The target is bacterial large ribosomal subunit protein uL18: MAKTTSGLNQRKRRHIRVRKKVAGTSDRPRLSVFRSANHIYAQVIDDDNGNTIASASTVEADINQQKDGKTKVEIAAIVGKLAGERATEKGVNKVVFDRAGFKYHGRVKALAEGARKAGLDF

The starting binder is a nanobody: QVQLQESGGGLVQPGGSLRLSCAASGFISNVLVMSWVRQAPGEGREWVSDILVVNGATFYADSVKGRFTIARDNVKNTLYLLMDSLKSDDTAVYYCARFALSDDENVSEAEIHWGQGTQVTVSS

Modelled complex:
Amino acid sequence: MAKTTSGLNQRKRRHIRVRKKVAGTSDRPRLSVFRSANHIYAQVIDDDNGNTIASASTVEADINQQKDGKTKVEIAAIVGKLAGERATEKGVNKVVFDRAGFKYHGRVKALAEGARKAGLDF
Amino acid sequence: QVQLQESGGGLVQPGGSLRLSCAASGFISNVLVMSWVRQAPGEGREWVSDILVVNGATFYADSVKGRFTIARDNVKNTLYLLMDSLKSDDTAVYYCARFALSDDENVSEAEIHWGQGTQVTVSS
């Protein structure tokens, strides 16, 4: 039996109830994840100043070339690790993770774990 | 169901310019990324550009970088693609897309809302 309609009211209630904005600071910036049809993005954002301190994404040629022969999860880990490395080069060691409403699973989890391997604490 | 509709396509000579628009027929909540994608005759879809809703960061395919500009108008809830220095290789149907979370909390995938497409033809 298809579930497309069975969860509608619960989905709306969960959506409204859980959606909290995550904010970072200059001392503890926000690591955010964004996905589109073709790309995944990691950004380390200083919400106090409105600046992006570091970023990485599959748009970058070196990462985009690695898509061949790798799963989307493996690529997400590479993106996360690179964003974390760039953040640590800028003196950022601690972040707050913003999963942007996505489940902490799959590509989002892999990206976060990659950033931790690069030395970010969250 | 909300519909996305592109407009502004047409026939243009090489070196010319066009401005594509993408309007929504209604409200789409929780949009995270807005995109342009194109499909040339006999080819698969090619990503053109993304804009991130959170901070307005823009990203472009290498084939269009420096020539195309993605922009949005938050008031009109409209996405634009400004295309300059058009080449014959830019001939394609252009689609806009909005990547949004569904009403489900903690989803694994964004929902993709596609437009109907607008034809851009670059020829002398």

The site spans a sheet of uL18 bearing F34, Y41 and Q43, the loop from S36 to H39, and a basic patch around F102. The nanobody meets the sheet mainly with CDR2 and the basic patch with CDR3.

The structures here are modeled, so read every effect on binding as a prediction, not a measurement. Each variant is compared with the parent, the best design so far. Numbering runs sequentially along each chain rather than by an antibody scheme.

## F99L

F99 in CDR3, which rests against target S36 and A37, becomes leucine. The edit is predicted to be deleterious. The variant cannot be placed reliably on the target, so its contacts offer no explanation.

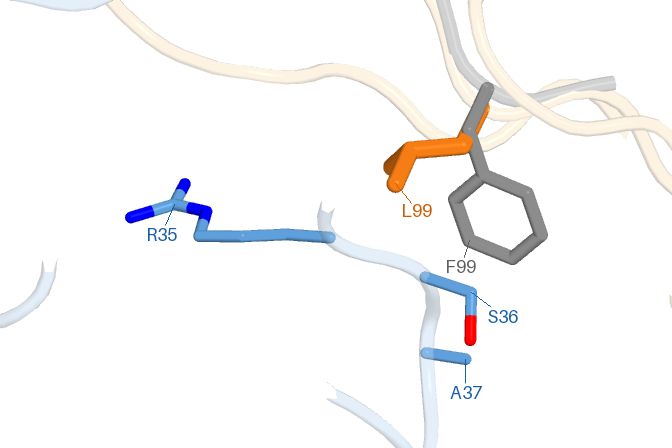
F99L overlaid on the parent's pose near target R35, S36 and A37, with the old side chain gray, the new orange and target residues blue. Dashes in these pictures mark polar contacts in a single prediction; the discussion ignores those that don't recur across predictions.

## F99S

The same ring, beside target S36 and A37, now becomes serine. Predicted affinity rises, and this variant becomes the parent. S99 only grazes target R35 to A37, while binder N106 gains a backbone hydrogen bond to target G101. Since leucine does not help, this spot may suit a side chain that is both small and polar.

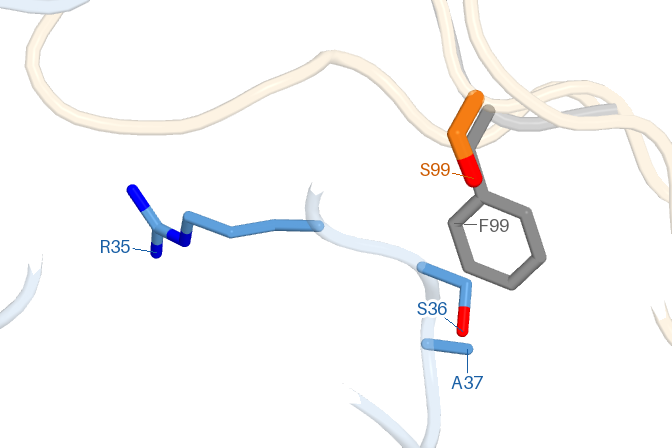
F99S beside target R35, S36 and A37.

## L32I and D50N

L32 in CDR1, touching target F102, becomes isoleucine. D50 in CDR2, hydrogen-bonded to target S36 and Y41, becomes asparagine. The pair is predicted to be strongly deleterious, and no reliable complex emerges. Asparagine replaces an acceptor oxygen with a donor group, which could disrupt those bonds, but either edit may be responsible.

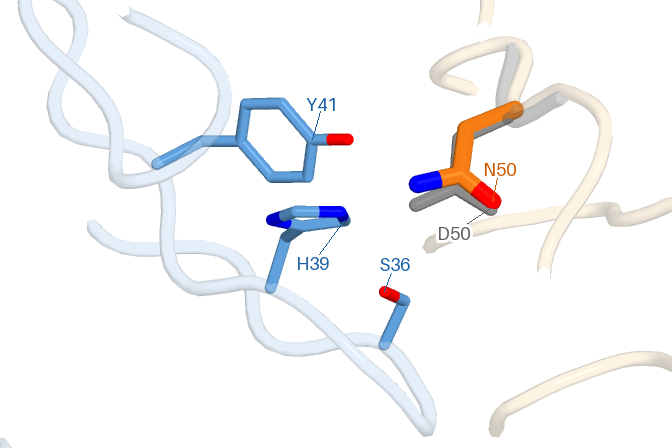
D50N overlaid on the parent's pose near target S36, H39 and Y41.

## N106D

N106 in CDR3 hydrogen-bonds to target R99 and, through its backbone, to G101. Changing it to aspartate is predicted to be neutral, and the parent stays. D106 forms salt bridges with target R19 and R99 and touches K103. The cost of stripping water from these charges may offset their attraction.

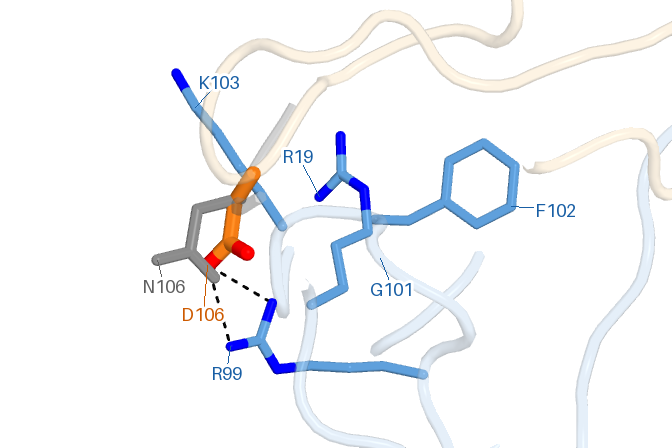
N106D among target R19, R99, G101 and K103.

## G56D

G56 in CDR2, which has no consistent target contact, becomes aspartate. Predicted affinity is essentially unchanged, and the edit is not kept. D56 finds no steady partner either, which probably explains the tolerance, although binder N106 loses its bond to target G101.

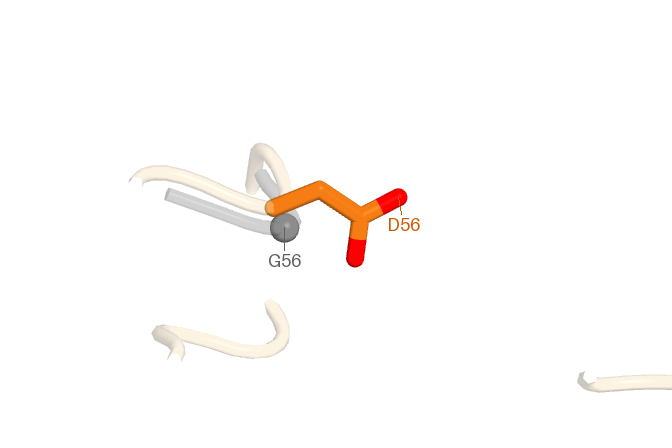
G56D, with no target residue close enough to draw.

## V107G

V107 in CDR3 touches target F102 and makes backbone hydrogen bonds with G101 and K103. Glycine here is predicted to be neutral and is not carried forward. The K103 bond survives, though the other contacts go, as do binder N106's bonds to target R99 and G101. The valine side chain appears dispensable.

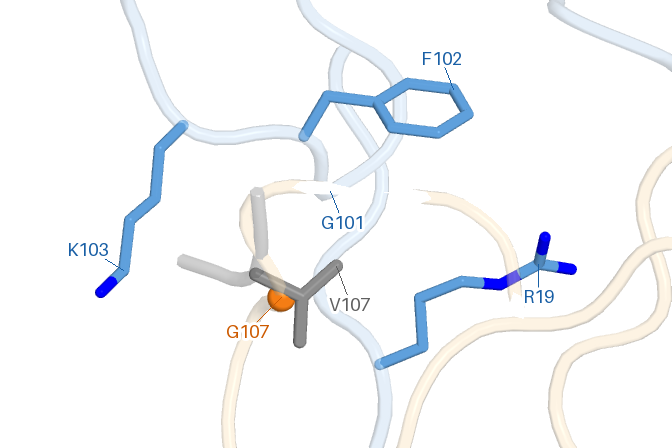
V107G near target G101, F102 and K103.

## L32V

Binder L32, lying against target F102, is shortened to valine. This variant is predicted to bind more weakly. V32 just brushes target F34 and R35, suggesting that it lacks the reach for good hydrophobic packing.

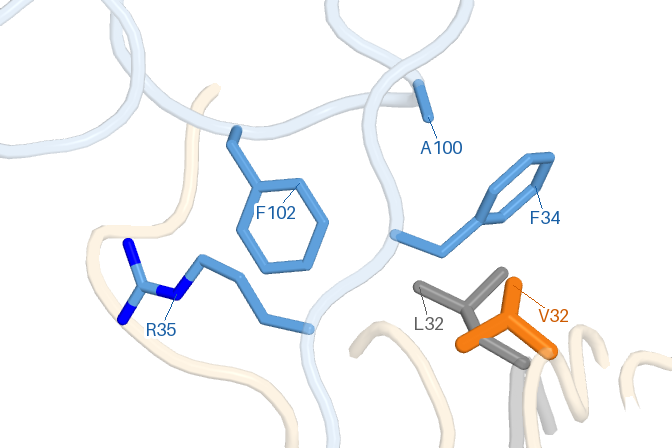
L32V near target F34, R35 and F102.

## L52M

L52 in CDR2, nestled against target F34, Y41 and Q43, becomes methionine. Predicted affinity falls sharply. M52 keeps both aromatic contacts but loses Q43, and binder V107 parts from target F102. Branched leucine may fit this surface better than a flexible chain, though the contact changes look modest for so large a drop.

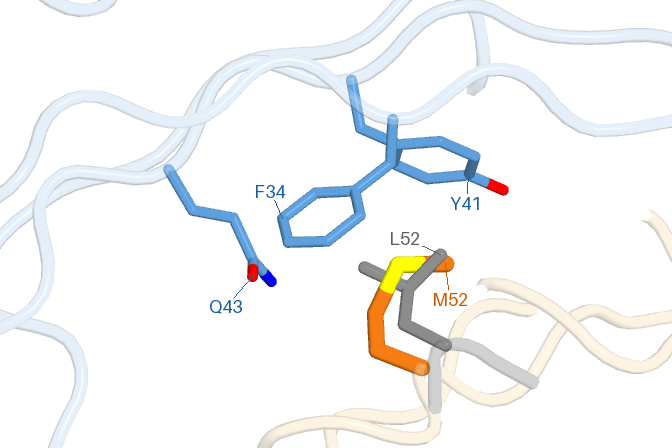
L52M against target F34, Y41 and Q43.

## L32Y

Tyrosine replaces binder L32, the neighbor of target F102. The result is far inferior by the score. Y32 lies against target F34 instead, binder I112 gains contact with target A37, and binder V54 loses target I45. The larger ring may force the nanobody to sit differently.

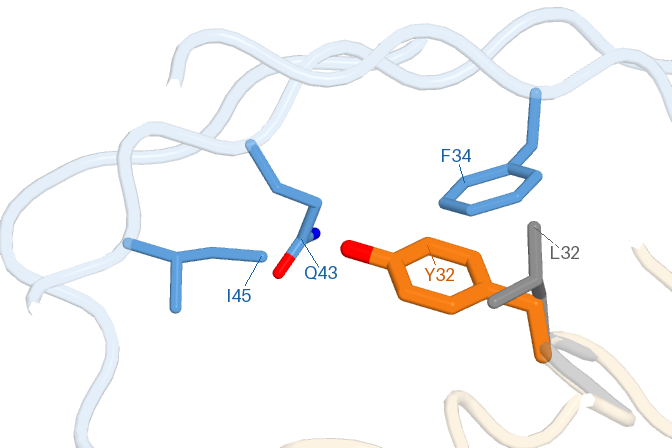
L32Y near target F34, Q43 and I45, with the parent overlaid on the new pose.

## S102P and N106D

In CDR3, S102 becomes proline and N106 becomes aspartate. The serine's backbone bonds to target R19, and the asparagine bonds to target R99 and G101. Together the edits are predicted to be beneficial, and both enter the parent.

P102 keeps the R19 bond, while D106 forms a salt bridge with target R99 and touches G101 and K103. Binder V107 loses contact with target F102. Because N106D alone is neutral, the gain seems to need the proline, which may stiffen the loop, perhaps in concert with the aspartate.

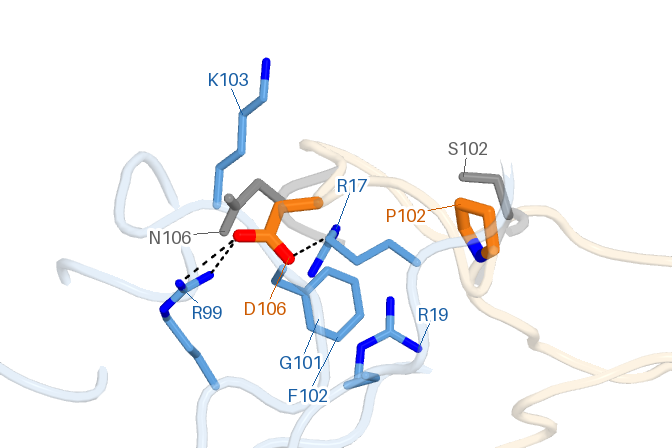
S102P and N106D near target R19, R99, G101 and K103.

## F59T

F59 in CDR2, which covers target Y41 and V59, becomes threonine. Predicted affinity falls. T59 still touches both and adds a hydrogen bond to Y41, which apparently cannot replace the ring's broad nonpolar surface.

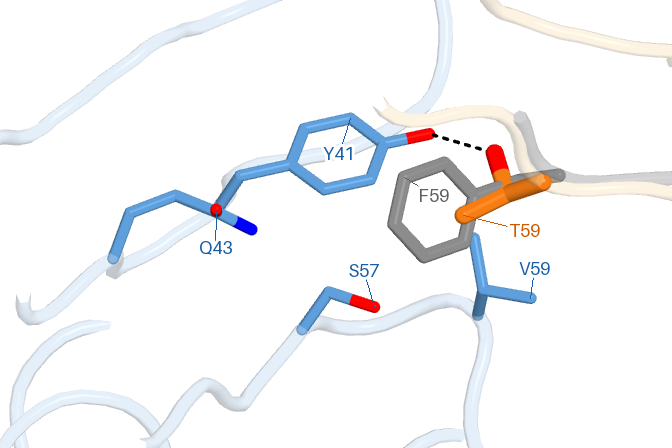
F59T beside target Y41 and V59.

## N30R

N30 in CDR1, in only faint contact with target R19, becomes arginine. The edit is predicted to be neutral and is left behind. Binder R30 hydrogen-bonds to the backbone of target A100 but brings a positive charge near R19, and binder P102 loses its R19 bond. Gain and costs plausibly cancel.

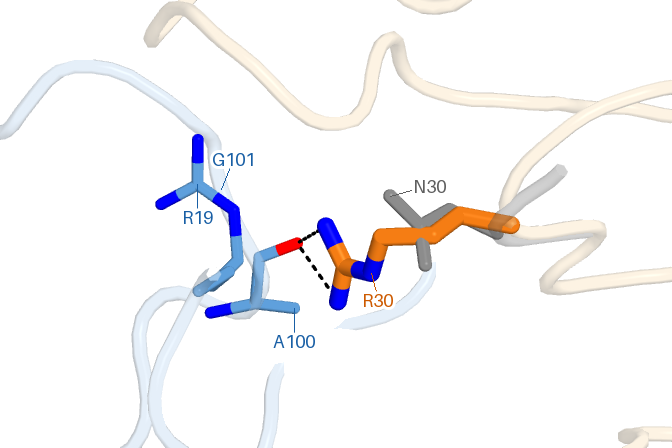
N30R near target R19, A100 and G101.

## V33T and D103I

V33 in CDR1, resting on target S36, becomes threonine. D103 in CDR3, skimming target R17, V18 and R19, becomes isoleucine. The variant is predicted to bind much more weakly and has no dependable bound model. Added polarity at a packed position or lost charge near the arginines could each hurt, and the two cannot be separated here.

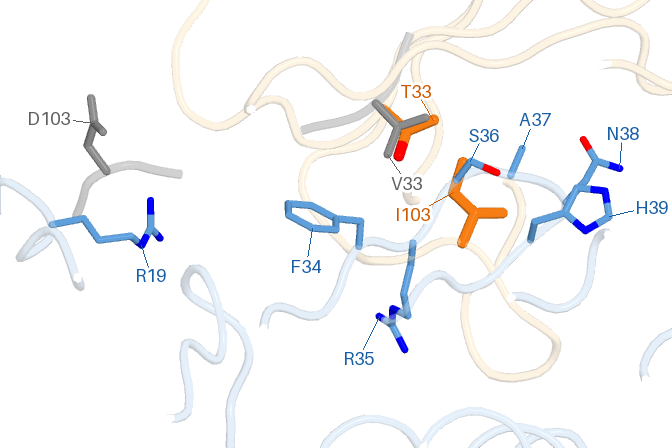
V33T and D103I overlaid on the parent's pose near target R19 and F34 through H39.

## I112T

I112 in CDR3, lightly touching target S36 and A37, becomes threonine. This variant is inferior by the score. T112 retains only a glancing contact with A37, and binder S99 loses a hydrogen bond that it makes in the parent to the backbone of target R35. Isoleucine may help by supporting the loop's shape.

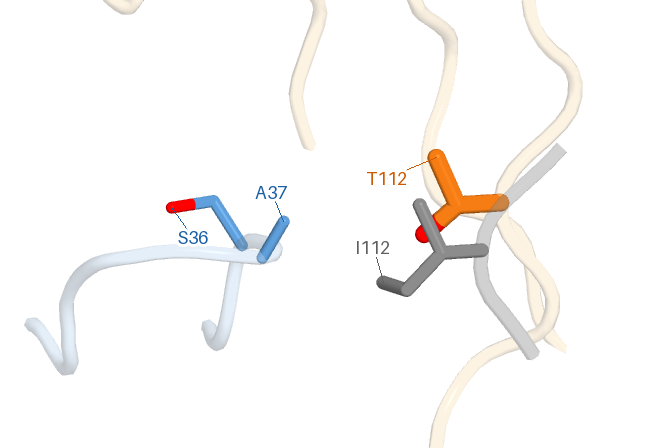
I112T beside target S36 and A37.

## L101P

L101 in CDR3 lies along target A100, G101 and F102. With proline in its place, predicted affinity holds level, so the parent stays. P101 keeps the latter two contacts, and binder P102 now meets target F102. That packing, or added rigidity, may offset the bonds lost from binder S99, P102 and D106 to target R35, R19 and R99, respectively.

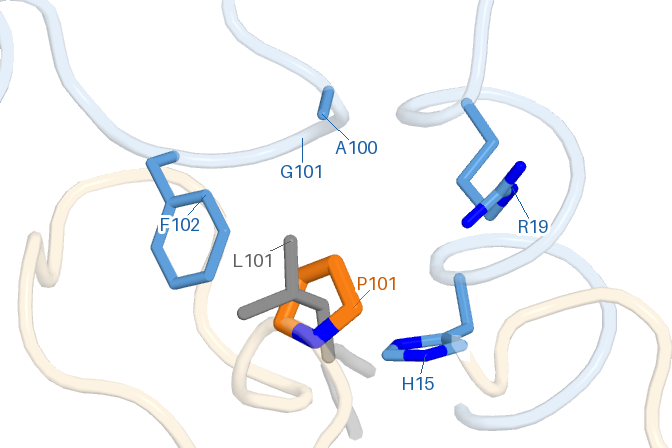
L101P near target R19, A100, G101 and F102.

## E105D and D106Q

In CDR3, E105 becomes aspartate and D106 becomes glutamine. E105 grazes target R19 and G101, while D106 pairs with target R99 and touches G101 and K103. The combination is predicted to be deleterious. D105 has no steady contact, Q106 keeps only a hydrogen bond to R99, and binder V54 loses target I45. Since uncharged asparagine does about as well as aspartate at 106, altered length at either position may matter more than charge.

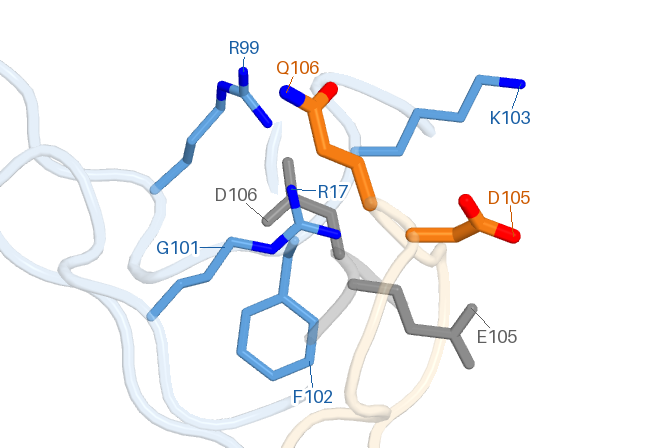
E105D and D106Q near target R99, G101 and K103.

## A110P

A110 in CDR3, which touches target F102, becomes proline. The variant is predicted to bind more tightly and becomes the parent. P110 contacts target R35 as well as F102, so its ring probably adds packing while restraining the backbone.

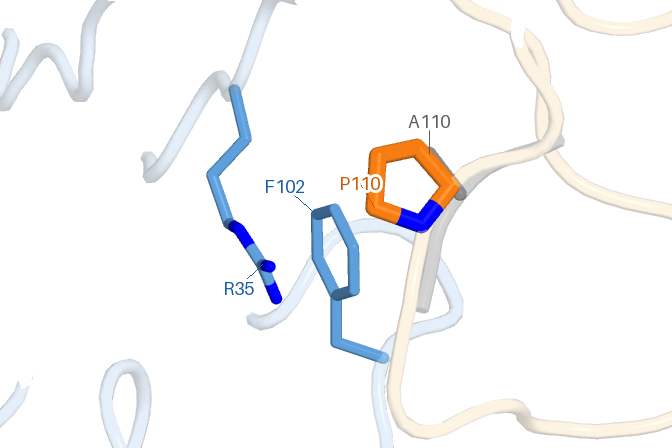
A110P against target R35 and F102.

## The resulting design

The best design carries F99S, S102P, N106D and A110P, and is far superior to the start by the score: QVQLQESGGGLVQPGGSLRLSCAASGFISNVLVMSWVRQAPGEGREWVSDILVVNGATFYADSVKGRFTIARDNVKNTLYLLMDSLKSDDTAVYYCARSALPDDEDVSEPEIHWGQGTQVTVSS

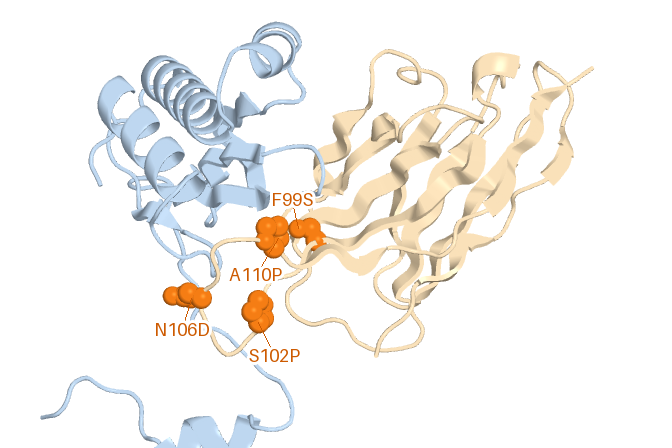
The final complex, with the target pale blue, the binder pale orange and side chains that differ from the start as orange spheres.

Against the target's sheet, the predictions favor closely fitted hydrophobic side chains: leucine at binder position 52, phenylalanine at 59, and leucine at 32, which ends up against target F34. Binder W47 adds packing, and D50 and N55 supply hydrogen bonds, though none of these three is tested alone.

In CDR3, the predictions favor a small polar residue at 99, prolines at 102 and 110, and isoleucine at 112. The loop holds the basic patch through backbone hydrogen bonds, plus salt bridges from binder D106 to target R19 and R99 and from binder E109 to target R35 and R107. Binder positions 30, 56, 101 and 107 tolerate the edits tried.

The models argue against shrinking or enlarging binder L32, putting methionine at 52 or leucine at 99, and trading the ring at 59 for a hydrogen bond. They also disfavor the pairs L32I with D50N, V33T with D103I, and E105D with D106Q. Even on this basic surface, shape and fit appear to do more for predicted affinity than extra negative charge alone.